Nanobody mutations against a bacterial SET protein

The starting design was a 117-residue nanobody, modelled against the bacterial nuclear protein SET with its CDR3 loop supplying most of the contacts. No affinities were measured: every structure and binding outcome here is a prediction.

Target sequence: MLVVRDTDSKGRGVFAQKDFAKGEVIEKACVIVIPKKQVKLIVQTVLFNYYFNWHGESGAIALGLTSLFNHSYHPNALYVKNFAKRVIEVIAYQDIDAGEEITVNYNGRVDDVSPVWFDVV

Starting design: QVQLVESGGGLVQAGGSLRLSCAASGIFNTFPVNAWYRQDPGKQRALVARIFFDGTIIYDDSVKGRFTISRDNAKNTVHLQMNSLKPEDTAVYYCNAVRSRKDGGYWGQGTQVTVSS

Co-folded model of the target and the binder:
């Protein structure tokens, strides 16, 4: 119920193909955990743009579409890490209509206005 | 887990210099992106300088030629050398370090810089 499309300015984005209600799980992604000693290797690769911080200064690569959601300071979704089950859930923060782009705040909290290092549109 | 600690702020007269330092706790071989931001009262934080792990540096136009960002890999610290300070440079300065694009970054508590005329 998700589609990846090109956007005008952000490269690819993930769009809803159905309505999601607030609180609904949009995606549950299994992760590959990257040991902390290997994180310094992957940050020198394209994976710097796609991996997530994990507990104990480790990293994680999410399977599926979870690494493709774009950042917004006005997100309609958030992601929740479950370290024990090694999954990331993408959860609707508000109602999302079919056709909308699904976005998250990369700062972790939906209301965090802290600047990010890349251009935001 | 990760804590950034700024130091080197204070009161200085116009034309003077300060050197801000930012140290990070934990295992910090490298943060791929490091930056200094400033915050004026009632405004959002604004970029002052950024350094990437490949040595690329970006400065805000208002500080270009006066401020220098650098990274000391041996001490795992990031510095902002602030020369030719002006009263307009008065602000709270924050360091920022990013491990992953998807998780934003880490921020220090801020250090006050006050430039008197």
């Amino acid at each position: 119920m998700l589609v990846v499309r090109d956007t005008d300015s952000k490269g690819r984005g993930v769009f809803a193909q159905k309505d999601f209600a607030k609180g609904e799980v949009i995606e549950k992604a299994c992760v590959i955990v990257i040991p902390k000693k290997q994180v310094k290797l992957i940050v020198q690769t394209v994976l710097f743009n796609y991996y997530f911080n994990w507990h104990g200064e480790s990293g994680a690569i999410a399977l599926g579409l979870t690494s493709l959601f774009n950042h917004s300071y006005h997100p309609n979704a958030l992601y929740v890490k479950n370290f024990a089950k090694r999954v990331i859930e993408v959860i609707a923060y508000q109602d999302i209509d079919a056709g909308e782009e699904i976005t998250v705040n990369y700062n972790g909290r939906v209301d965090d206005v802290s600047p990010v290092w890349f251009d935001v549109v | 887990q990760v804590q950034l600690v700024e130091s080197g702020g204070g009161l200085v007269q116009a034309g003077g210099s300060l050197r801000l330092s930012c140290a990070a706790s934990g295992i910090f071989n490298t943060f791929p992106v490091n930056a200094w931001y400033r915050q004026d009262p009632g405004k959002q934080r604004a970029l002052v300088a950024r350094i990437f792990f490949d040595g690329t540096i970006i400065y805000d136009d208002s500080v270009k030629g006066r401020f220098t960002i650098s990274r000391d890999n041996a001490k795992n610290t990031v510095h902002l050398q602030m020369n030719s300070l002006k009263p307009e440079d008065t602000a709270v300065y924050y360091c920022n370090a990013v491990r992953s694009r998807k998780d934003g970054g880490y921020w220090g508590q801020g250090t006050q810089v006050t430039v008197s005329s």

Numbering is sequential along each chain, without an antibody numbering scheme. The binder's CDR3 residues Arg99 to Asp103 lay along the target's Phe48 to Asn53, also reaching its Ser67, Tyr79, Lys81 and Tyr106. CDR1 met the target's helical Val43 and Phe48, while CDR2 and the framework rested against its Pro115 and Trp117. This design was the first running best.

The first design changed isoleucine 27 to asparagine and lysine 102 to serine, and predicted binding worsened greatly. No reliable pose emerged. The binder's Lys102 had lain against the target's Tyr50, Phe52 and Tyr106 and hydrogen-bonded to its Ser67 backbone. Serine is probably too short for that reach, though the CDR1 mutation may also have contributed.

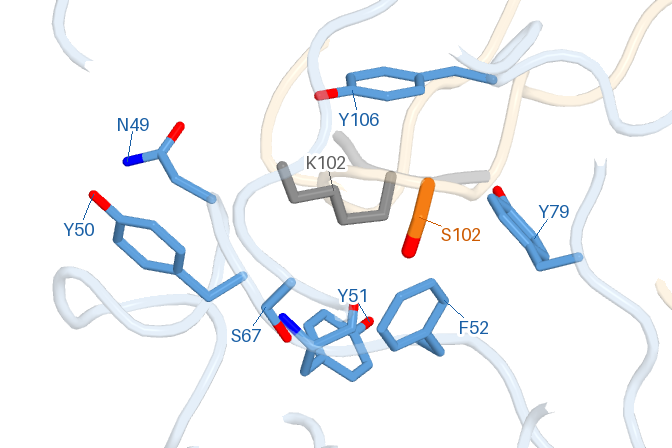
Lysine 102 to serine, laid onto the earlier pose near the target's Phe52, Ser67 and Tyr106, with the old side chain gray, the new one orange and target residues blue. In every panel, a dashed line is a polar contact in that particular model; only those that persist from model to model count as bonds in the text.

With arginine 50 to tryptophan and aspartate 103 to tyrosine introduced, the computed verdict was severe impairment. The model could not place the binder with confidence. Its Asp103 had formed a salt bridge with the target's Lys81 and hydrogen bonds with Asn53 and Tyr79. Tyrosine gives up that charge, while tryptophan might crowd the target's Trp117.

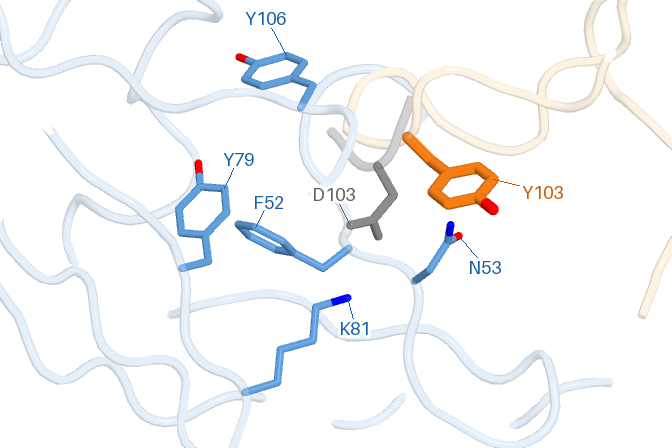
Aspartate 103 to tyrosine, with the target's Asn53, Tyr79 and Lys81.

Arginine 99 to isoleucine, arginine 101 to methionine and tyrosine 106 to aspartate were together predicted to impair binding heavily. The pose became uncertain. The binder's Arg99 had hydrogen-bonded to the target's Asn53 and Glu57, which an isoleucine side chain cannot do, and Arg101 had rested against the target's Tyr106, Trp117 and Phe118. The binder's own Tyr106 had been peripheral.

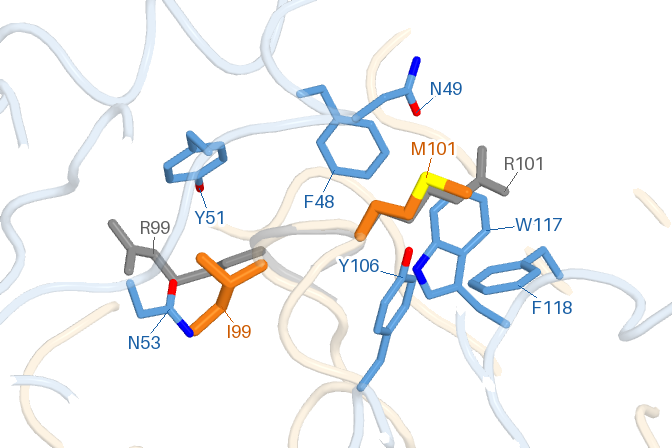
Arginine 101 to methionine and arginine 99 to isoleucine, with the target's Asn53, Tyr106, Trp117 and Phe118.

Predicted binding with glycine 104 to proline and glycine 105 to serine improved. The binder's Gly104 had made a backbone hydrogen bond with the target's Tyr106; proline instead sat against its Asn107. Position 105 had no lasting contact either way. Replacing two flexible glycines may have steadied CDR3. This design became the running best.

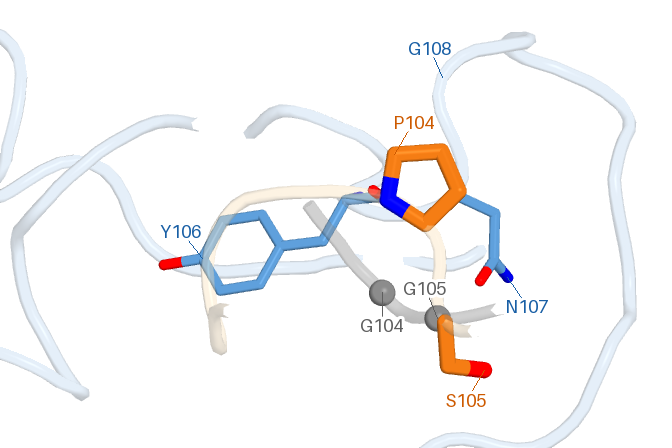
Glycine 104 to proline and glycine 105 to serine, with the target's Tyr106, Asn107 and Gly108.

Per the model, asparagine 29 to phenylalanine, arginine 50 to proline and lysine 102 to tyrosine impaired recognition. The binder's Phe29 reached the target's Lys40, but its positions 50 and 101 both lost contact with the target's Trp117. Tyr102 kept the bond to the target's Ser67 backbone while losing those to Phe69 and Tyr106. These losses may have outweighed new bonds elsewhere.

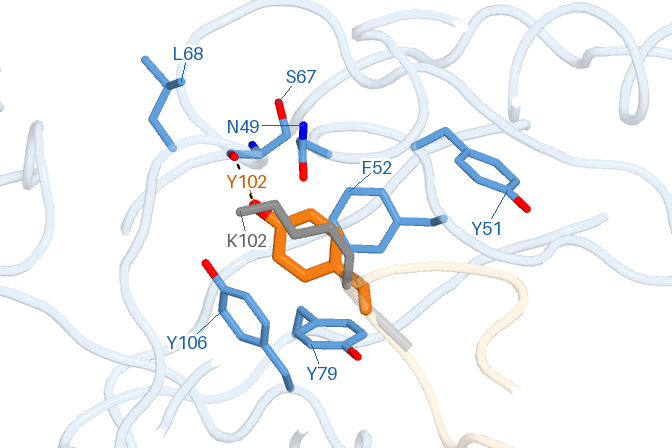
Lysine 102 to tyrosine, with the target's Phe52, Ser67 and Tyr106.

The next design combined isoleucine 27 to tyrosine, valine 98 to tryptophan, lysine 102 to valine and proline 104 to isoleucine, and predicted binding fell sharply. No dependable pose was found. Tryptophan may be too large where the binder's Val98 met the target's Phe48 and Trp117, and valine at 102 lacks lysine's length and polar tip.

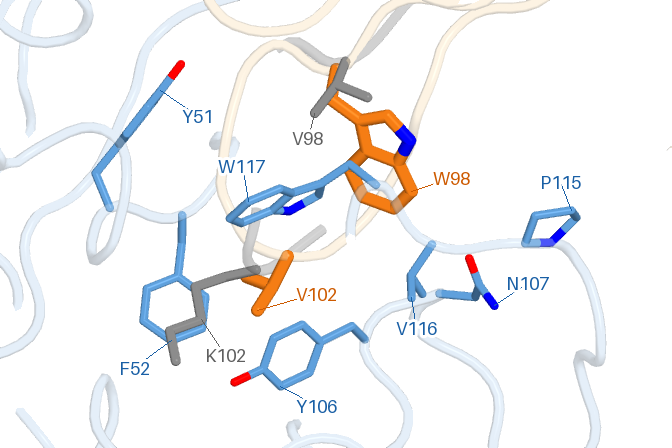
Lysine 102 to valine and valine 98 to tryptophan, with the target's Phe52, Tyr106 and Trp117.

When asparagine 29 to phenylalanine, phenylalanine 52 to leucine and lysine 102 to tyrosine were introduced, the computed verdict was impairment. The binder's Leu52 still met the target's Trp117, and Tyr102 bonded to the target's Ser67 and Tyr106. However, the binder's Val98 left the target's Phe48 and its Ser100 lost a bond to the target's Tyr51, suggesting that CDR3 had shifted.

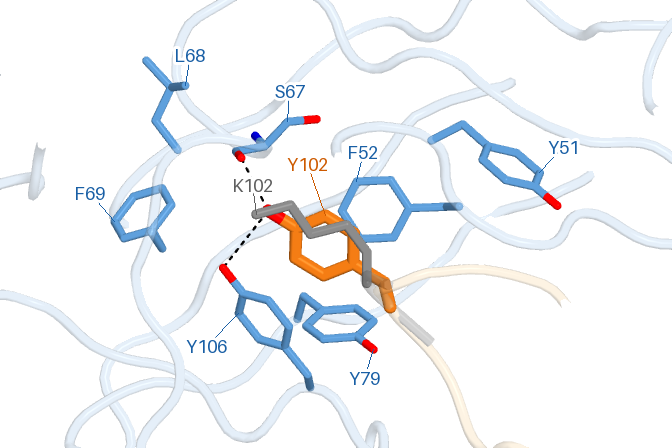
Lysine 102 to tyrosine, with the target's Ser67, Phe69 and Tyr106.

Isoleucine 27 to leucine, proline 32 to serine, arginine 50 to phenylalanine and aspartate 103 to asparagine were predicted to weaken binding greatly. The binder's Asn103 kept a bond to the target's Asn53 backbone but lost the salt bridge to its Lys81, a plausible cost of removing the charge. Ser32 gained a bond to the target's Val43 backbone, while Arg101 came off the target's Trp117.

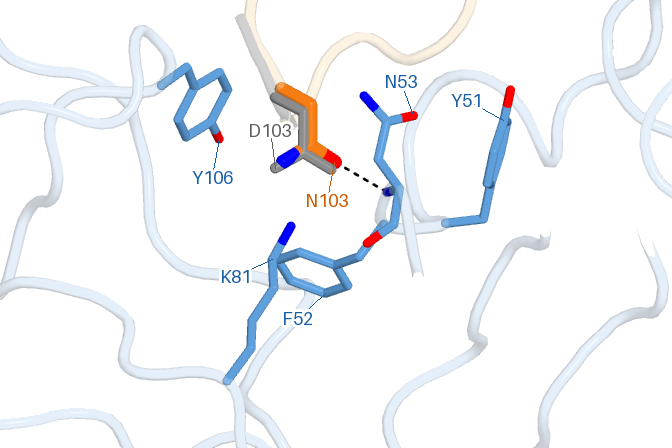
Aspartate 103 to asparagine, with the target's Phe52, Asn53 and Lys81.

Modelled binding with isoleucine 27 to glutamine, arginine 99 to asparagine and lysine 102 to tryptophan worsened. The binder's Asn99 bonded to the target's Tyr51 and Asn53 but no longer reached Glu57. Trp102 lay among the target's aromatic rings without lysine's hydrogen bonds, suggesting that bulk alone was insufficient there.

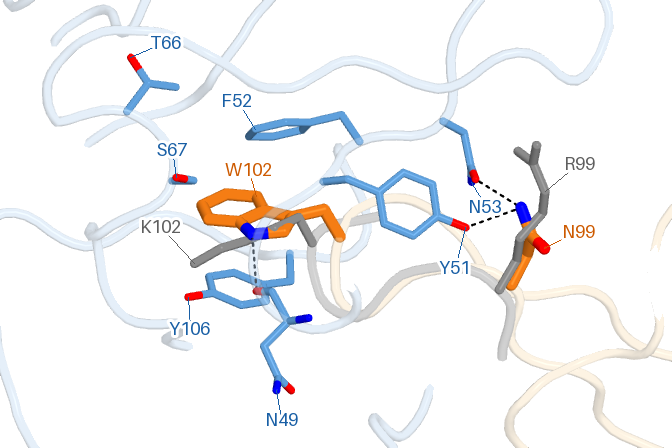
Lysine 102 to tryptophan and arginine 99 to asparagine, with the target's Tyr51, Asn53, Ser67 and Tyr106.

Per the model, isoleucine 27 to lysine, valine 33 to methionine, phenylalanine 52 to tyrosine and tyrosine 106 to tryptophan reduced recognition. The binder's Met33 kept the target's Trp117 but lost Phe48, and its Tyr52 no longer held Trp117. Thinner hydrophobic cover over these two rings may explain the decline.

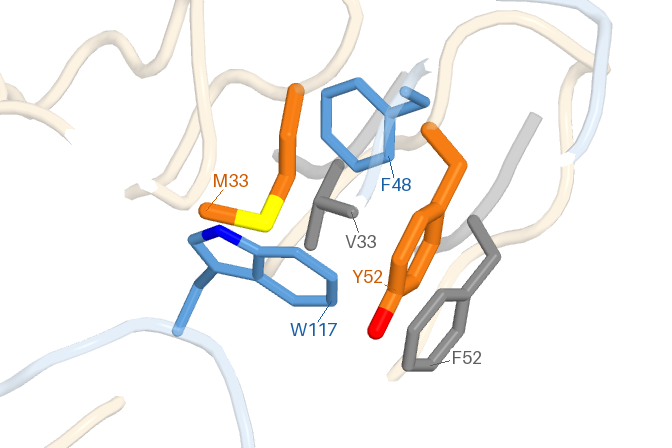
Valine 33 to methionine and phenylalanine 52 to tyrosine, with the target's Phe48 and Trp117.

Another design brought together asparagine 29 to phenylalanine, arginine 50 to proline and valine 98 to alanine, and predicted binding improved. The binder's Phe29 lay against the target's Glu57. Ala98 gave up the target's Phe48 but kept Trp117, which now also met the binder's Leu47 and bonded through its backbone to the binder's Tyr37. Smaller side chains may have let Trp117 settle against the framework. The mutations at 29 and 50 had fared worse alongside Tyr102, so their company mattered. This became the running best.

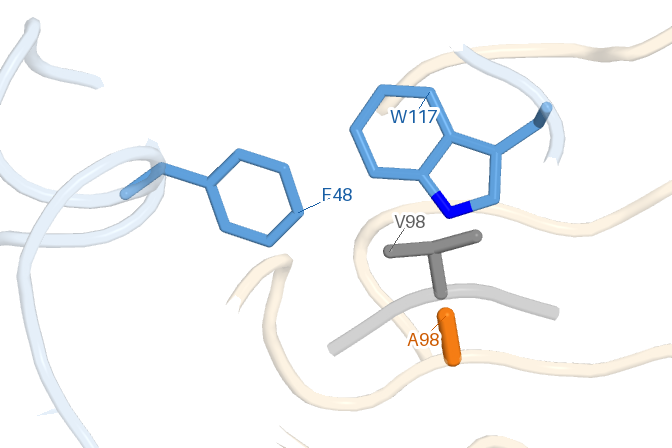
Valine 98 to alanine, with the target's Phe48 and Trp117.

With phenylalanine 52 to leucine, glycine 55 to aspartate and lysine 102 to tyrosine introduced, the computed verdict was weaker binding. The binder's Tyr102 gained contact with the target's Tyr79 but lost the hydrogen bond to its Tyr106. Leu52 stayed against the target's Trp117, and Asp55 made no steady contact, so the contacts offered only a partial explanation.

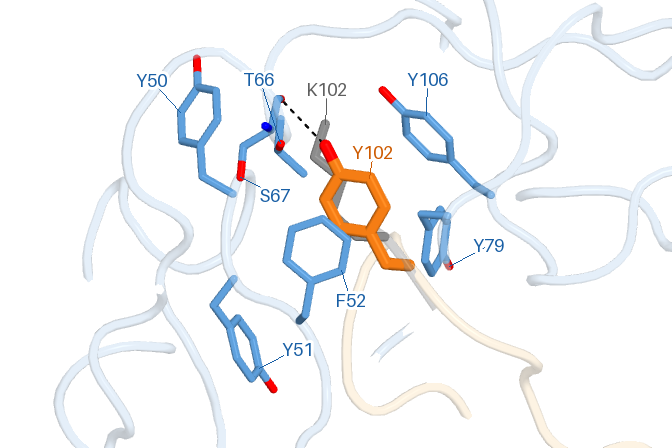
Lysine 102 to tyrosine, with the target's Ser67, Tyr79 and Tyr106.

Phenylalanine 28 to histidine and arginine 99 to asparagine were predicted to impair binding severely. The model settled on no convincing pose. The binder's Arg99 had reached the backbone of the target's Glu57 and Ser58, probably too far for asparagine. An earlier design with Asn99 had kept its pose, however, so His28 or the changed background may also have mattered.

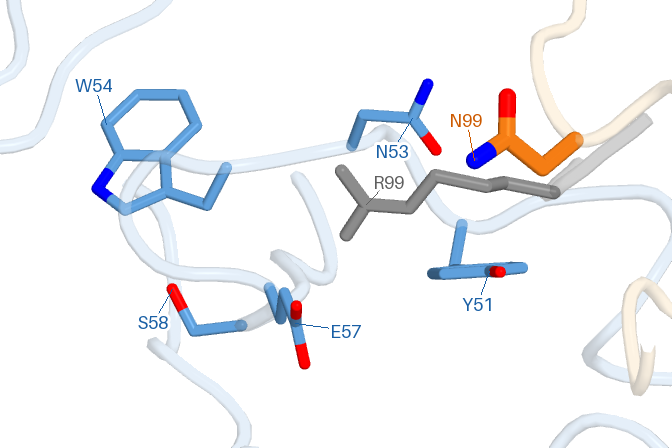
Arginine 99 to asparagine, laid onto the earlier pose, with the target's Asn53, Glu57 and Ser58.

Predicted binding with phenylalanine 29 to isoleucine, phenylalanine 52 to leucine, isoleucine 58 to threonine and lysine 102 to tyrosine improved. The binder's Tyr102 nestled against the target's Tyr50, Phe52 and Tyr79 and bonded to both Ser67 and Tyr106. The binder's Pro50, Phe53 and Arg101 gained contacts with the target's Trp117, Val43 and Asn49, respectively. Leu52 and Tyr102 had fared worse with Asp55, so the difference lay in omitting that mutation or adding Ile29 and Thr58. None of those residues held the target steadily, which suggests an indirect effect. This became the running best.

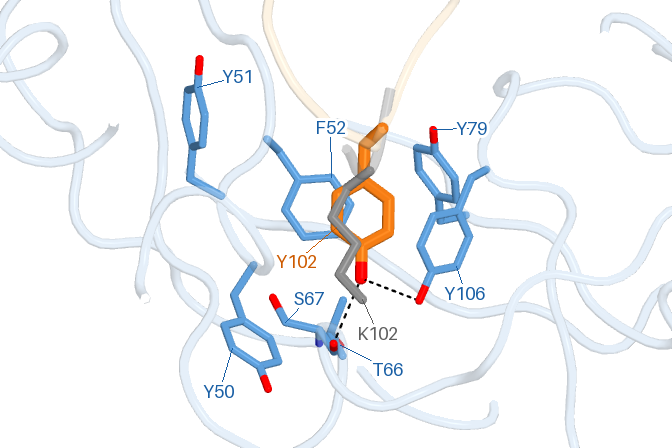
Lysine 102 to tyrosine, with the target's Tyr50, Phe52, Ser67, Tyr79 and Tyr106.

Per the model, arginine 99 to glutamate, serine 100 to aspartate and tyrosine 102 to phenylalanine greatly impaired recognition. The binder's placement became unreliable. The mutations put two negative charges near the target's Glu57, possibly causing repulsion, and removed the hydrogen-bonding hydroxyl at 102.

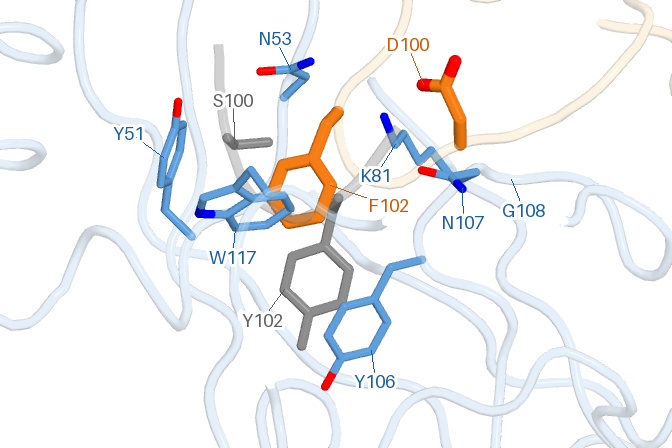
Tyrosine 102 to phenylalanine and serine 100 to aspartate, with the target's Tyr51, Asn53 and Tyr106.

A further design paired tyrosine 102 to methionine with aspartate 103 to glutamine, and predicted binding dropped steeply. No trustworthy pose remained. Methionine has neither tyrosine's ring nor its hydroxyl, and glutamine cannot form a salt bridge with the target's Lys81. Either loss could have been responsible.

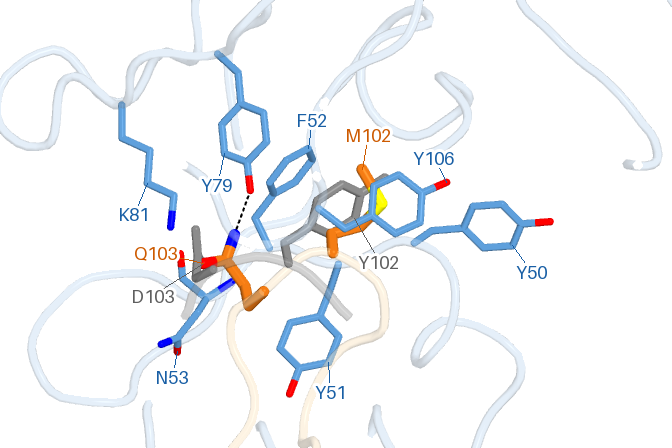
Tyrosine 102 to methionine and aspartate 103 to glutamine, with the target's Phe52, Tyr79, Lys81 and Tyr106.

Once arginine 99 to glutamine and proline 104 to glutamine were introduced, the computed verdict was marked impairment. The binder's Gln99 kept a bond to the target's Glu57 backbone but lost those to Gly56 and Ser58. Gln104 gained a backbone bond with the target's Asn107, although losing proline may have loosened the loop.

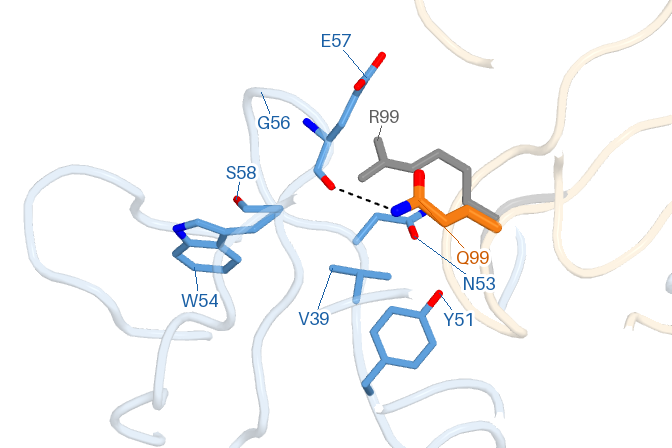
Arginine 99 to glutamine, with the target's Gly56, Glu57 and Ser58.

Phenylalanine 28 to serine, arginine 99 to isoleucine and arginine 101 to isoleucine were predicted to weaken binding substantially. The binder's Ile99 retained only its backbone bond to the target's Tyr51. Ile101 preserved the packing but lost the bond to the target's Asn49, and the binder's Ser100 and Tyr102 each lost a bond too. New bonds from Ser28 to the target's Glu57 apparently did not compensate.

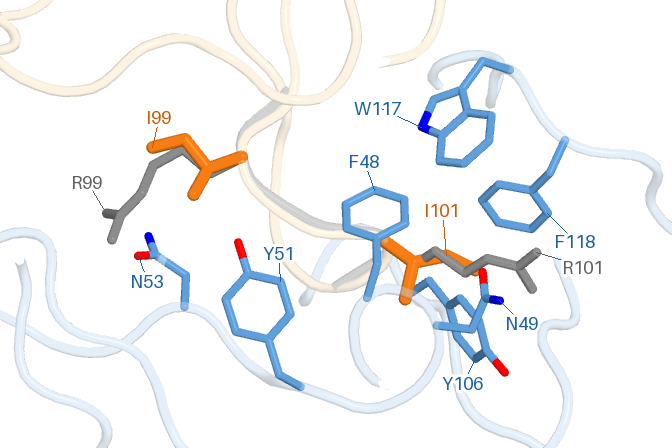
Arginine 101 to isoleucine and arginine 99 to isoleucine, with the target's Asn49, Tyr51 and Trp117.

The best design overall was the one that introduced Ile29, Leu52, Thr58 and Tyr102, carrying forward Pro50, Ala98, Pro104 and Ser105. It was predicted to bind far better than the start, with a confidently modelled interface.

Final design: QVQLVESGGGLVQAGGSLRLSCAASGIFITFPVNAWYRQDPGKQRALVAPILFDGTITYDDSVKGRFTISRDNAKNTVHLQMNSLKPEDTAVYYCNAARSRYDPSYWGQGTQVTVSS

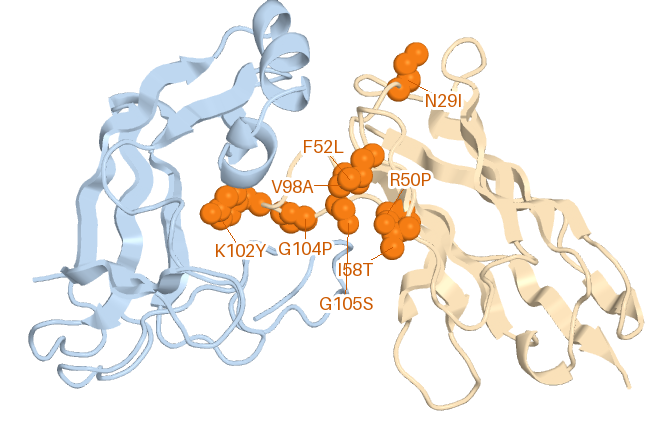
The final complex, with the target pale blue, the binder pale orange and side chains that differ from the start as orange spheres.

Because mutations always came in groups, the preferences at single positions are inferences. The predictions favored a CDR3 that combined packing with hydrogen bonds. Binder position 99 suited arginine, long enough to reach the target's backbone from Gly56 to Ser58. Arginine also suited 101, lying against the target's aromatic rings while bonding to its Asn49. Position 102 favored a long side chain with a polar tip, either lysine or, in one background only, tyrosine. Position 103 favored aspartate, opposite the target's Lys81, and proline at 104 with serine at 105 outperformed two glycines.

Around the target's Trp117, the predictions favored compact hydrophobic residues at binder positions 33, 50 and 98, supported by framework Tyr37 and Leu47. The binder's Pro32 and Phe53 covered the nearby target helices. The changes to avoid, on these predictions, were replacing either CDR3 arginine, removing the charge at 103, putting a short or nonpolar side chain at 102, and adding large rings at 50 or 98.